Engineer: What is the target, and where is the site?

Analyst: It is a bifunctional 4-hydroxy-2-oxoglutarate/2-dehydro-3-deoxy-phosphogluconate aldolase from Actinomycetota. The site spans helices, strands and loops, including both ends of the chain. All structures and binding effects here are computed, not measured.

Engineer: The target sequence is MIDLRTIAILRDFGPERSRTYAERCWAAGMDLVEVPVQGEAGWSSLEAVADAAAGRAFGAGTVLSTDDAKHAIDLGASVLISPGTDPIILELAASRGVVALPGVMTPSDVSVAVQHGVGAVKLFPASVVGPAWISALSGPFPGVGVVAVGGIGIGNAADYLRAGAVGVGFGGSVVELLETEDPADVVAGLHGLIRPPR

The starting binder, a nanobody, is EVQLVESGGGLVQAGGSLRLSCAASGSISNVLGVGWYRQAPGKQRVVVASIFPGGVLYYSNSVKGRFTISRDNAKNTVYLQMNSLKPEDTAVYYCWLRRNYFSAYWGQGTQVTVSS

Predicted starting complex, target first:
Amino acid sequence: MIDLRTIAILRDFGPERSRTYAERCWAAGMDLVEVPVQGEAGWSSLEAVADAAAGRAFGAGTVLSTDDAKHAIDLGASVLISPGTDPIILELAASRGVVALPGVMTPSDVSVAVQHGVGAVKLFPASVVGPAWISALSGPFPGVGVVAVGGIGIGNAADYLRAGAVGVGFGGSVVELLETEDPADVVAGLHGLIRPPR
Amino acid sequence: EVQLVESGGGLVQAGGSLRLSCAASGSISNVLGVGWYRQAPGKQRVVVASIFPGGVLYYSNSVKGRFTISRDNAKNTVYLQMNSLKPEDTAVYYCWLRRNYFSAYWGQGTQVTVSS
């Protein structure tokens, strides 16, 4: 069973750094390492992370086509993350038994995701919209989880989780998290703010 | 480890009615969602009707006014009353239940065939 309480997004690191940072993120207890697949460099980075995974969870980000989705799944990605809501990608993920985390900014986006069986969505860019969006969504969509991504760092992650987010994603700020005195303690603290569904 | 078992499918003439049942092996009262999806031949699986926390209901536009979802929490059973059936409603109907934001339990499906 996959959980997505903390996602490390390793954009533009290249294959060697992606492998190194992925190991550190997993060691810190983060639930998922995501690699955006943009061009050959992105795919090479995903391949390096997949090669290092050894059963630990990783996903492909910036998934914009069914060909990208299939390629990522073939490499062993268990989660497909996209910046928007594309029903074709959602249906492919469902047919292959992998998790899709579509990007949303509006209730209409969320409605499309729900119509295709998705239980959680990515609010992106979260810091532009703010944590109040998450609180407001729970009225009309009480069974939908929100993973806040975009402008999230150590300083504000807790605000989104307290507003009801079921996860947070760290882009470039993941480096800052890994440079703290005890990254595992930071990750565990964030996980402690999330009430699991029962 | 929750098992979902659908029943009530079958062959029915257009304009007719069917009632689907889904028996769950665990509680359905404290879940993130429960309901029905369907998959027509050559098409993708899409929502028909769902019950969310607080009793919030979703119906697809194609079934609004004709289908009614309900549940009996004491029996751990979800129902779909399907009235005014059309040939376009022909599909395998799947019960689903979500206790986790990132995964769901699915039943085996029950065939509904609506003849003209």

Both are numbered sequentially, without an antibody numbering scheme, and every change is to the binder.

First is L32M+Y58N+R98P. L32 in CDR1 touches target P197, Y58 in CDR2 touches V114, and R98 in CDR3 hydrogen-bonds to the G117 backbone and touches G119. Which way does binding move?

Analyst: Downward: predicted binding deteriorates, and no reliable pose emerges. Proline cannot replace arginine's side-chain hydrogen bond and constrains the loop, though any of the changes could be responsible. The start remains the working design.

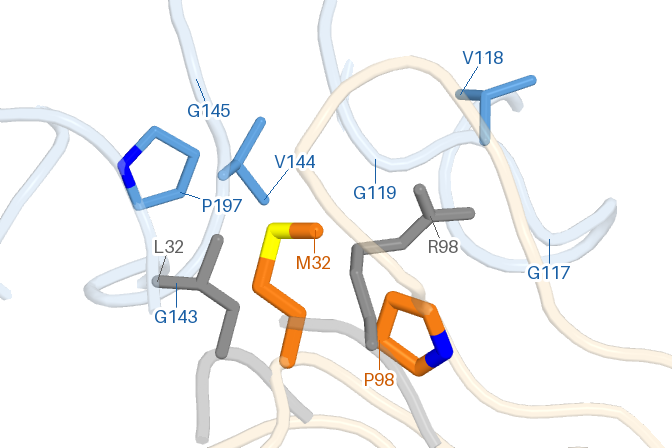
L32M and R98P near target G117, G119 and P197, with old side chains gray, new ones orange and target residues blue. Dashes in these pictures mark polar contacts in a single prediction; some don't hold up in repeat predictions, and the text doesn't count them.

Engineer: In P53I+V56I+R99K, both CDR2 residues start against target P142, P53 also meets G143, and R99 in CDR3 grazes P197. Is this likely to hurt?

Analyst: No, the predicted interaction stays about the same. Both isoleucines touch P142, I53 trades G143 for R198, and K99 still grazes P197. Similar contacts probably explain the similar result. We keep the start.

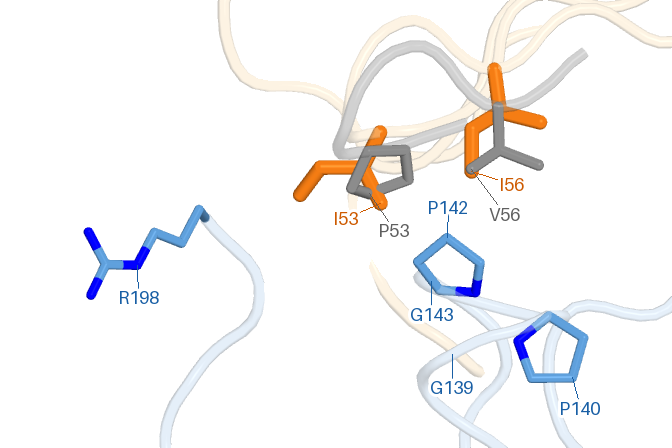
P53I and V56I beside target P142, G143 and R198.

Engineer: Say whether F52W+P53K+Y58A, all in CDR2, raises binding. F52 and Y58 touch target V114, and P53 touches P142 and G143.

Analyst: It does, by a large predicted margin. W52 covers V114 and G117 through G119, K53 keeps proline's partners, and A58 meets Q115. In the framework, Q44 gains a hydrogen bond to target S95, while Y37 loses G117. A broad indole plausibly suits backbone exposed by glycines, though its contribution isn't isolated. This becomes the working design.

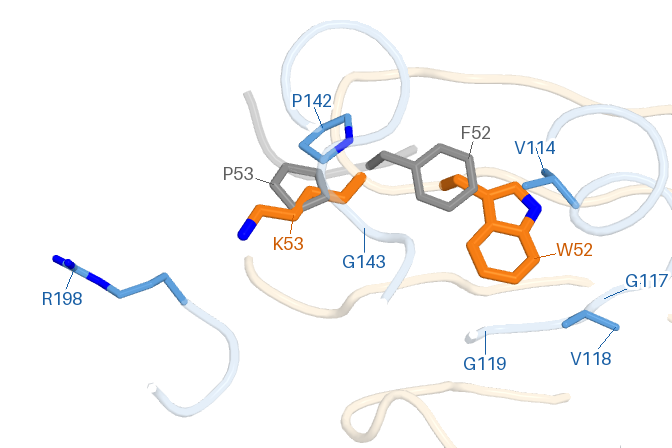
F52W and P53K with target V114, G117, G119, P142 and G143.

Engineer: If we introduce S50N+G54D+R98I+S103G, should the binder improve? In CDR2, S50 brushes target V114 and G54 brushes P142. R98 bonds to G117, and S103 in CDR3 grazes M1, I2 and V99.

Analyst: No, expect a steep decline. The pose shifts, N50 and D54 find no stable partner, and G103 only grazes V99. I98 touches G119 but cannot form the G117 bond, a plausible cause of the decline. We discard these changes.

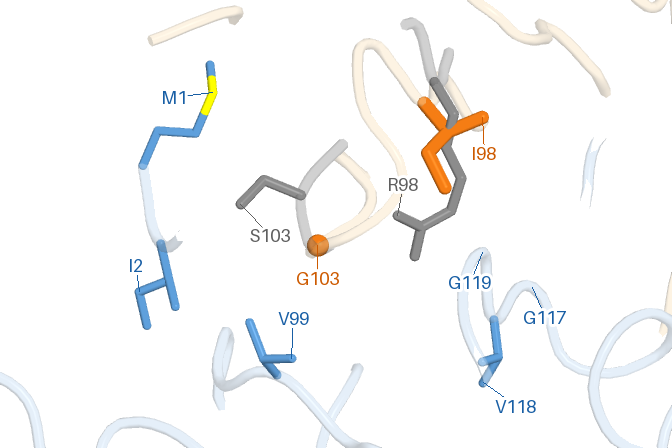
R98I and S103G near target M1, I2, V99, G117 and G119.

Engineer: Does L32Y+V56Y+N100D reduce affinity? L32 rests against target G143 and P197, V56 skims P140, and N100 in CDR3 skims I2.

Analyst: Yes, predicted affinity falls sharply. Y32 adds a hydrogen bond to the R198 backbone, Y56 bonds to S111 and touches V114, and D100 stays peripheral. Binder Y101 loses target P197, so the bulkier residues may disturb existing packing. New hydrogen bonds don't guarantee a gain, and none of this is kept.

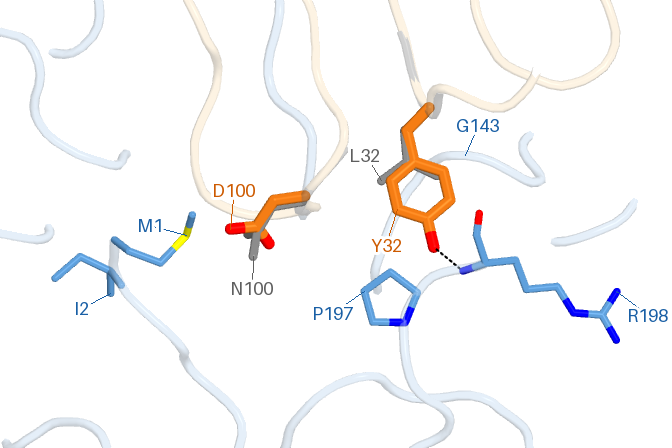
L32Y and N100D near target M1, I2, G143, P197 and R198.

Engineer: For V56I+S103T, which way does binding go? V56 lightly touches target P140, and S103 does likewise with M1, I2 and V99.

Analyst: Far downward in the prediction. I56 grazes P142 and T103 keeps serine's light contacts. Framework Q44 and R45 lose their hydrogen bonds to target S95, but the local contacts don't explain why such modest changes cost so much. The working design stands.

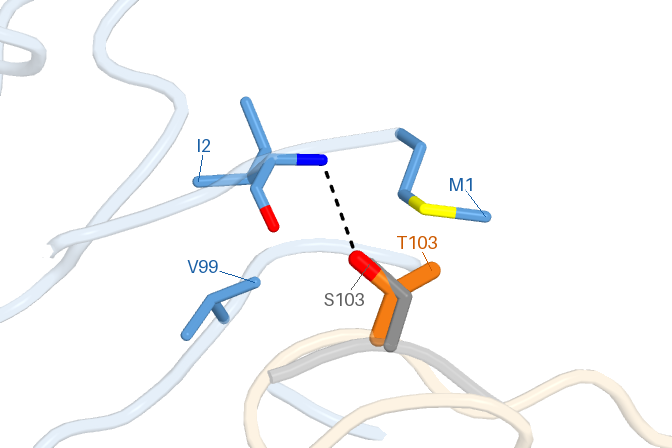
S103T beside target M1, I2 and V99.

Engineer: Is A58P+N100S+Y101L likely to hurt? A58 touches target Q115 and N100 grazes I2. Y101 in CDR3 pairs backbone to backbone with A120 and lies against G143 through G145, V166 and P197.

Analyst: Yes, it likely hurts badly, with no dependable pose predicted. Leucine may fill too little of tyrosine's space to hold that pairing, and proline could distort CDR2. We leave it behind.

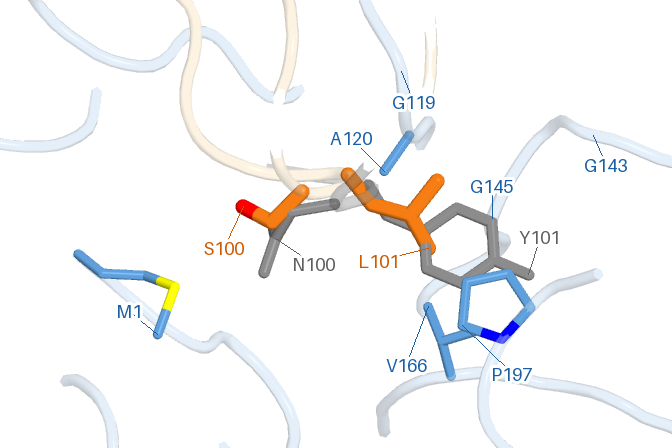
Y101L and N100S near target M1, A120, G145, V166 and P197.

Engineer: Say whether N30G+G33A+V34M+V56I raises binding. In CDR1, N30 skims target R198, while G33 and V34 have no consistent target contact. V56 skims P140.

Analyst: It does, according to the prediction. I56 now sits against target F141, and binder W52 reaches V144. G30 still skims R198, and A33 and M34 stay off the target. Since V56I brought no gain in earlier combinations, the CDR1 changes may help by repositioning the loops. This is the new working design.

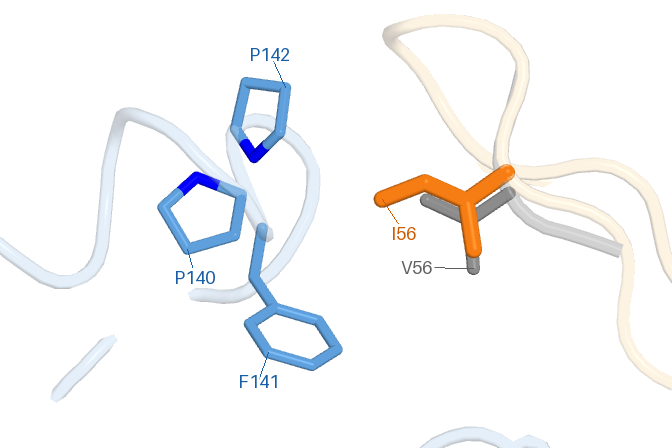
V56I beside target P140, F141 and P142.

Engineer: With R99I+S103T, should we expect improvement? R99 grazes target P197, and S103 now hydrogen-bonds to the I2 backbone.

Analyst: No, expect no meaningful change. I99 remains marginal, and threonine's hydroxyl keeps the I2 bond, which probably makes it an adequate substitute here. We don't adopt the pair.

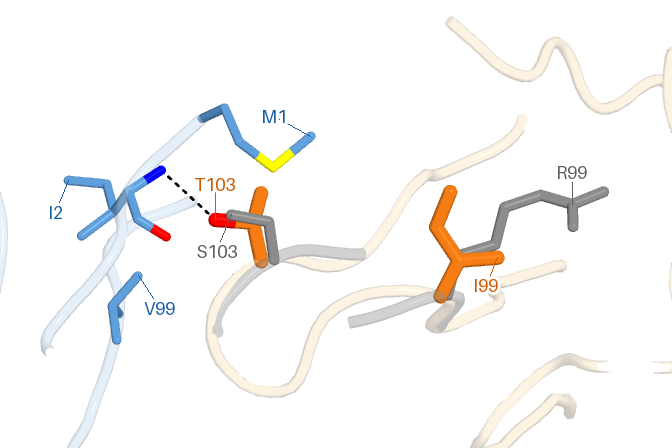
S103T and R99I, with target M1, I2 and V99.

Engineer: Does A58H+F102V reduce affinity? A58 touches target Q115, and F102 in CDR3 nestles among D3, L4, A120, V147 and V166.

Analyst: Yes, predicted affinity drops greatly, and the model cannot place the binder with confidence. Valine probably underfills that largely hydrophobic pocket, while histidine adds bulk beside Q115. Neither is kept.

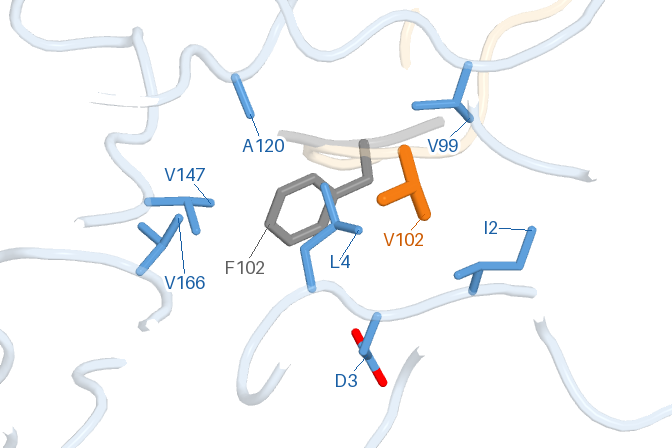
F102V among target D3, L4, A120, V147 and V166.

Engineer: Give the direction for W96Y+Y101F+F102L. W96 in CDR3 touches target G117, Y101 pairs with A120, and F102 occupies the L4 and V147 pocket.

Analyst: Steeply downward in the prediction, again without a trustworthy pose. The changes look conservative, but each trims a contacting side chain, which suggests that exact shape matters beyond hydrophobicity. The working design stays.

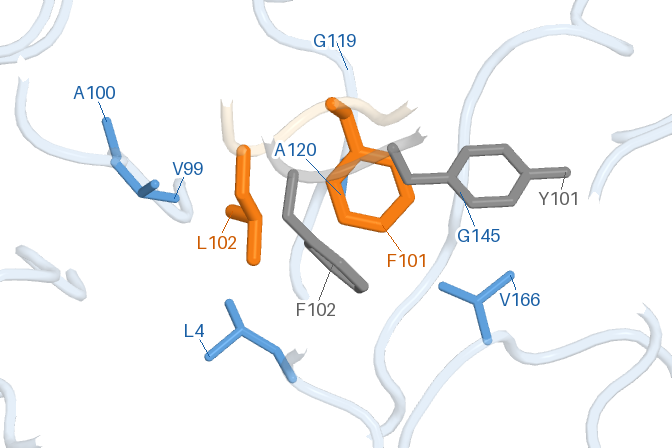
Y101F and F102L, laid onto the earlier design's pose, near target L4, A120, G145 and V166.

Engineer: Is G30N+K53P+A58Y, which restores starting residues, likely to hurt? G30 skims target R198, K53 touches P142 and G143, and A58 touches Q115.

Analyst: Yes, the predicted loss is large. N30 has no lasting contact, P53 keeps lysine's partners, and Y58 meets V114 and Q115. Binder W52 loses V144, and I56 slips from F141 to P142. Tryptophan at 52 seems to need suitable neighbors, so we reject the reversions.

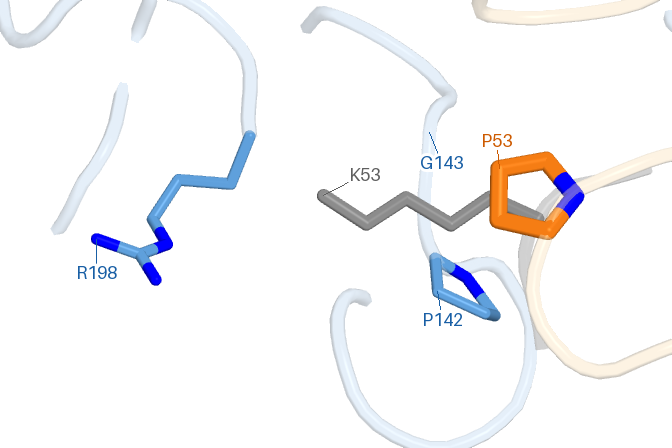
K53P beside target P142, G143 and R198.

Engineer: Say whether K53R+W96K+R99K raises binding. K53 lies against target P142 and G143, W96 against G117, and R99 grazes P197.

Analyst: It doesn't; predicted binding is far lower. R53 adds a bond to the R198 backbone, K96 bonds to the G117 backbone, and K99 remains peripheral. However, framework Y37 and R45 lose hydrogen bonds to target H116 and S95. Removing the tryptophan may unsettle that face of the nanobody. Nothing carries forward.

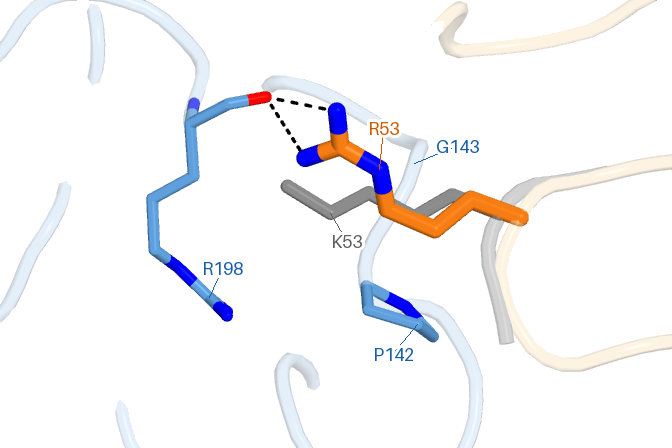
K53R beside target P142, G143 and R198.

Engineer: Should L32G+Y59N+R98F+Y101I improve the binder? L32 touches target P197, Y59 in CDR2 brushes Q115, R98 bonds to G117, and Y101 pairs with A120.

Analyst: No, expect a severe decline, with no convincing pose. Losing arginine's hydrogen-bond donor along with tyrosine's ring and leucine's side chain probably removes too much support. We keep the working design.

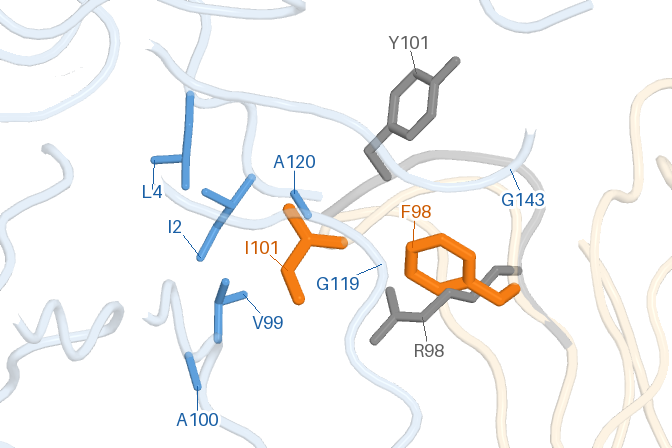
Y101I and R98F, laid onto the earlier design's pose, near target G119, A120 and G143.

Engineer: Does L32G+W52P+F102I+Y105L reduce affinity? L32 touches target P197, W52 spans V114, G117, G119 and V144, F102 fills its pocket, and Y105 in CDR3 grazes M1.

Analyst: Yes, predicted affinity falls heavily, and the binder's placement is uncertain. Every replacement is smaller, so lost packing is the likely reason. These are dropped too.

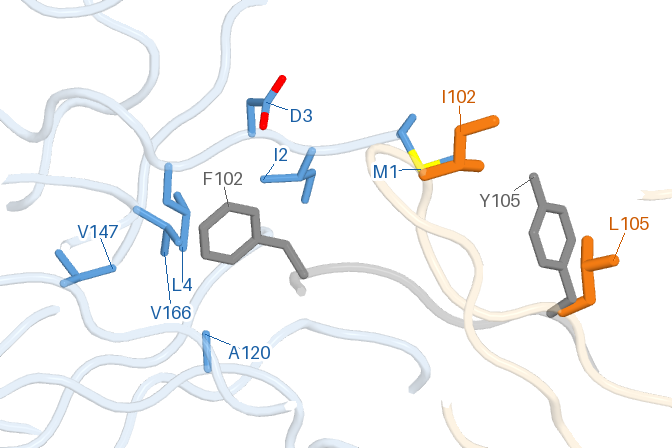
F102I and Y105L, laid onto the earlier design's pose, near target M1, L4, V147 and V166.

Engineer: Which way does K53S+A58F+R99I move binding? K53 touches target P142 and G143, A58 touches Q115, and R99 skims P197.

Analyst: Downward: predicted binding deteriorates. S53 only brushes lysine's partners, F58 meets V114 and Q115, and I99 stays marginal. Binder W52 loses V144, as it did with tyrosine at 58, so a ring there may crowd it. Serine may also be too short. The working design holds.

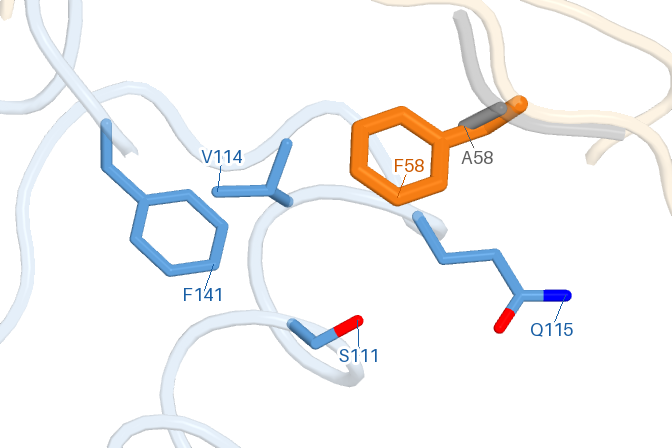
A58F near target S111, V114, Q115 and F141.

Engineer: Is R99I+A104P likely to hurt? R99 grazes target P197, and A104 in CDR3 has no regular target contact.

Analyst: No, it is predicted to help. Neither position gains a contact, but binder L32, Y37 and R98 pick up target G143, H116 and V118 respectively, while Q44 loses its S95 bond and V47 loses Q115. Proline may stiffen CDR3 in a useful shape, since R99I gave no gain with other partners. This becomes the working design.

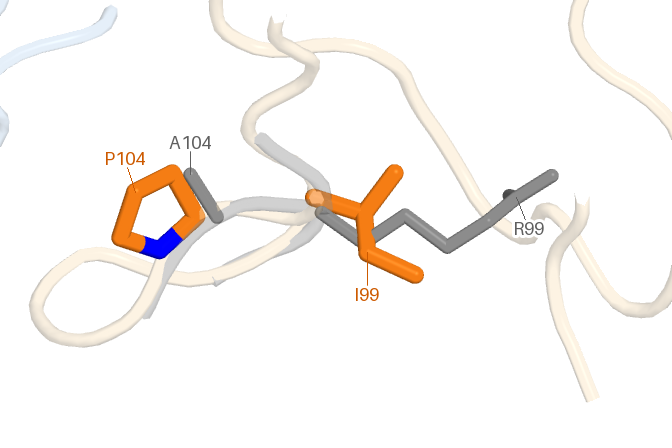
R99I and A104P, with no target residue close enough to be drawn.

Engineer: Say whether W52I+R98Q+I99V+F102M raises binding. W52 spans target V114, G117, G119, G143 and V144. R98 bonds to G117, I99 grazes P197, and F102 sits in the L4 and V147 pocket.

Analyst: It doesn't; predicted binding is much lower, and the pose shifts. I52 retains only V114, Q98 touches G119 without the G117 bond, V99 skims R198, and M102 leaves the pocket for M1 and P197. Several anchors probably fail together, so we reject it.

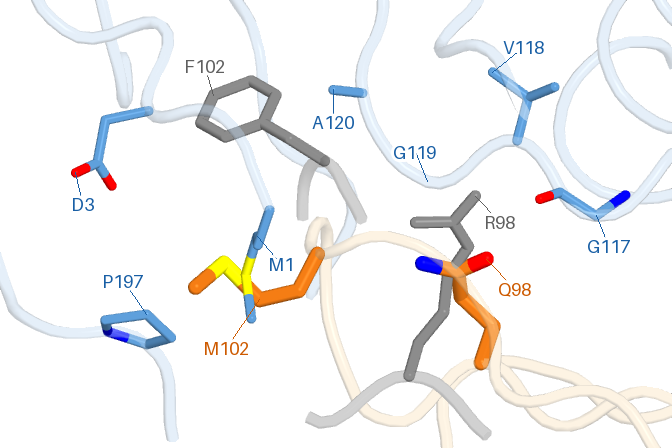
F102M and R98Q near target M1, D3, G117, G119 and P197.

Engineer: Which design is best overall?

Analyst: The one combining F52W+P53K+Y58A, N30G+G33A+V34M+V56I and R99I+A104P. Its modelled interface is confident, and its predicted binding far exceeds the start's.

Its sequence is EVQLVESGGGLVQAGGSLRLSCAASGSISGVLAMGWYRQAPGKQRVVVASIWKGGILAYSNSVKGRFTISRDNAKNTVYLQMNSLKPEDTAVYYCWLRINYFSPYWGQGTQVTVSS

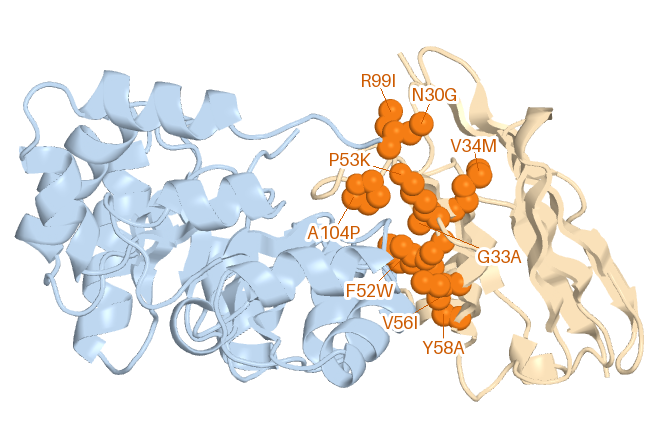
The final complex, with the target pale blue, the binder pale orange and side chains that differ from the start as orange spheres.

Engineer: What does this target want from a binder?

Analyst: The predictions favor aromatic anchors in CDR3: Y101 pairing with the target's A120 backbone, and F102 in the pocket of L4, A120, V147 and V166. They favor arginine at 98 bonding to target G117, W96 beside it, and a small hydroxyl side chain at 103 for the I2 backbone.

In CDR2 they favor broad W52 over the target's glycine-rich loops, lysine at 53 along P142 and G143, isoleucine at 56 against F141, and small alanine at 58 by Q115. Binder L32 covers target P197, while framework Y37 and R45 hold H116 and S95. Loop residues off the interface, such as A33, M34 and P104, may help by shaping it.

The predictions argue against shrinking the aromatic anchors, replacing R98, putting a ring back at 58, or adding hydrogen bonds at the expense of existing contacts. Because the changes come in groups, these preferences are firmer for combinations than for any single residue.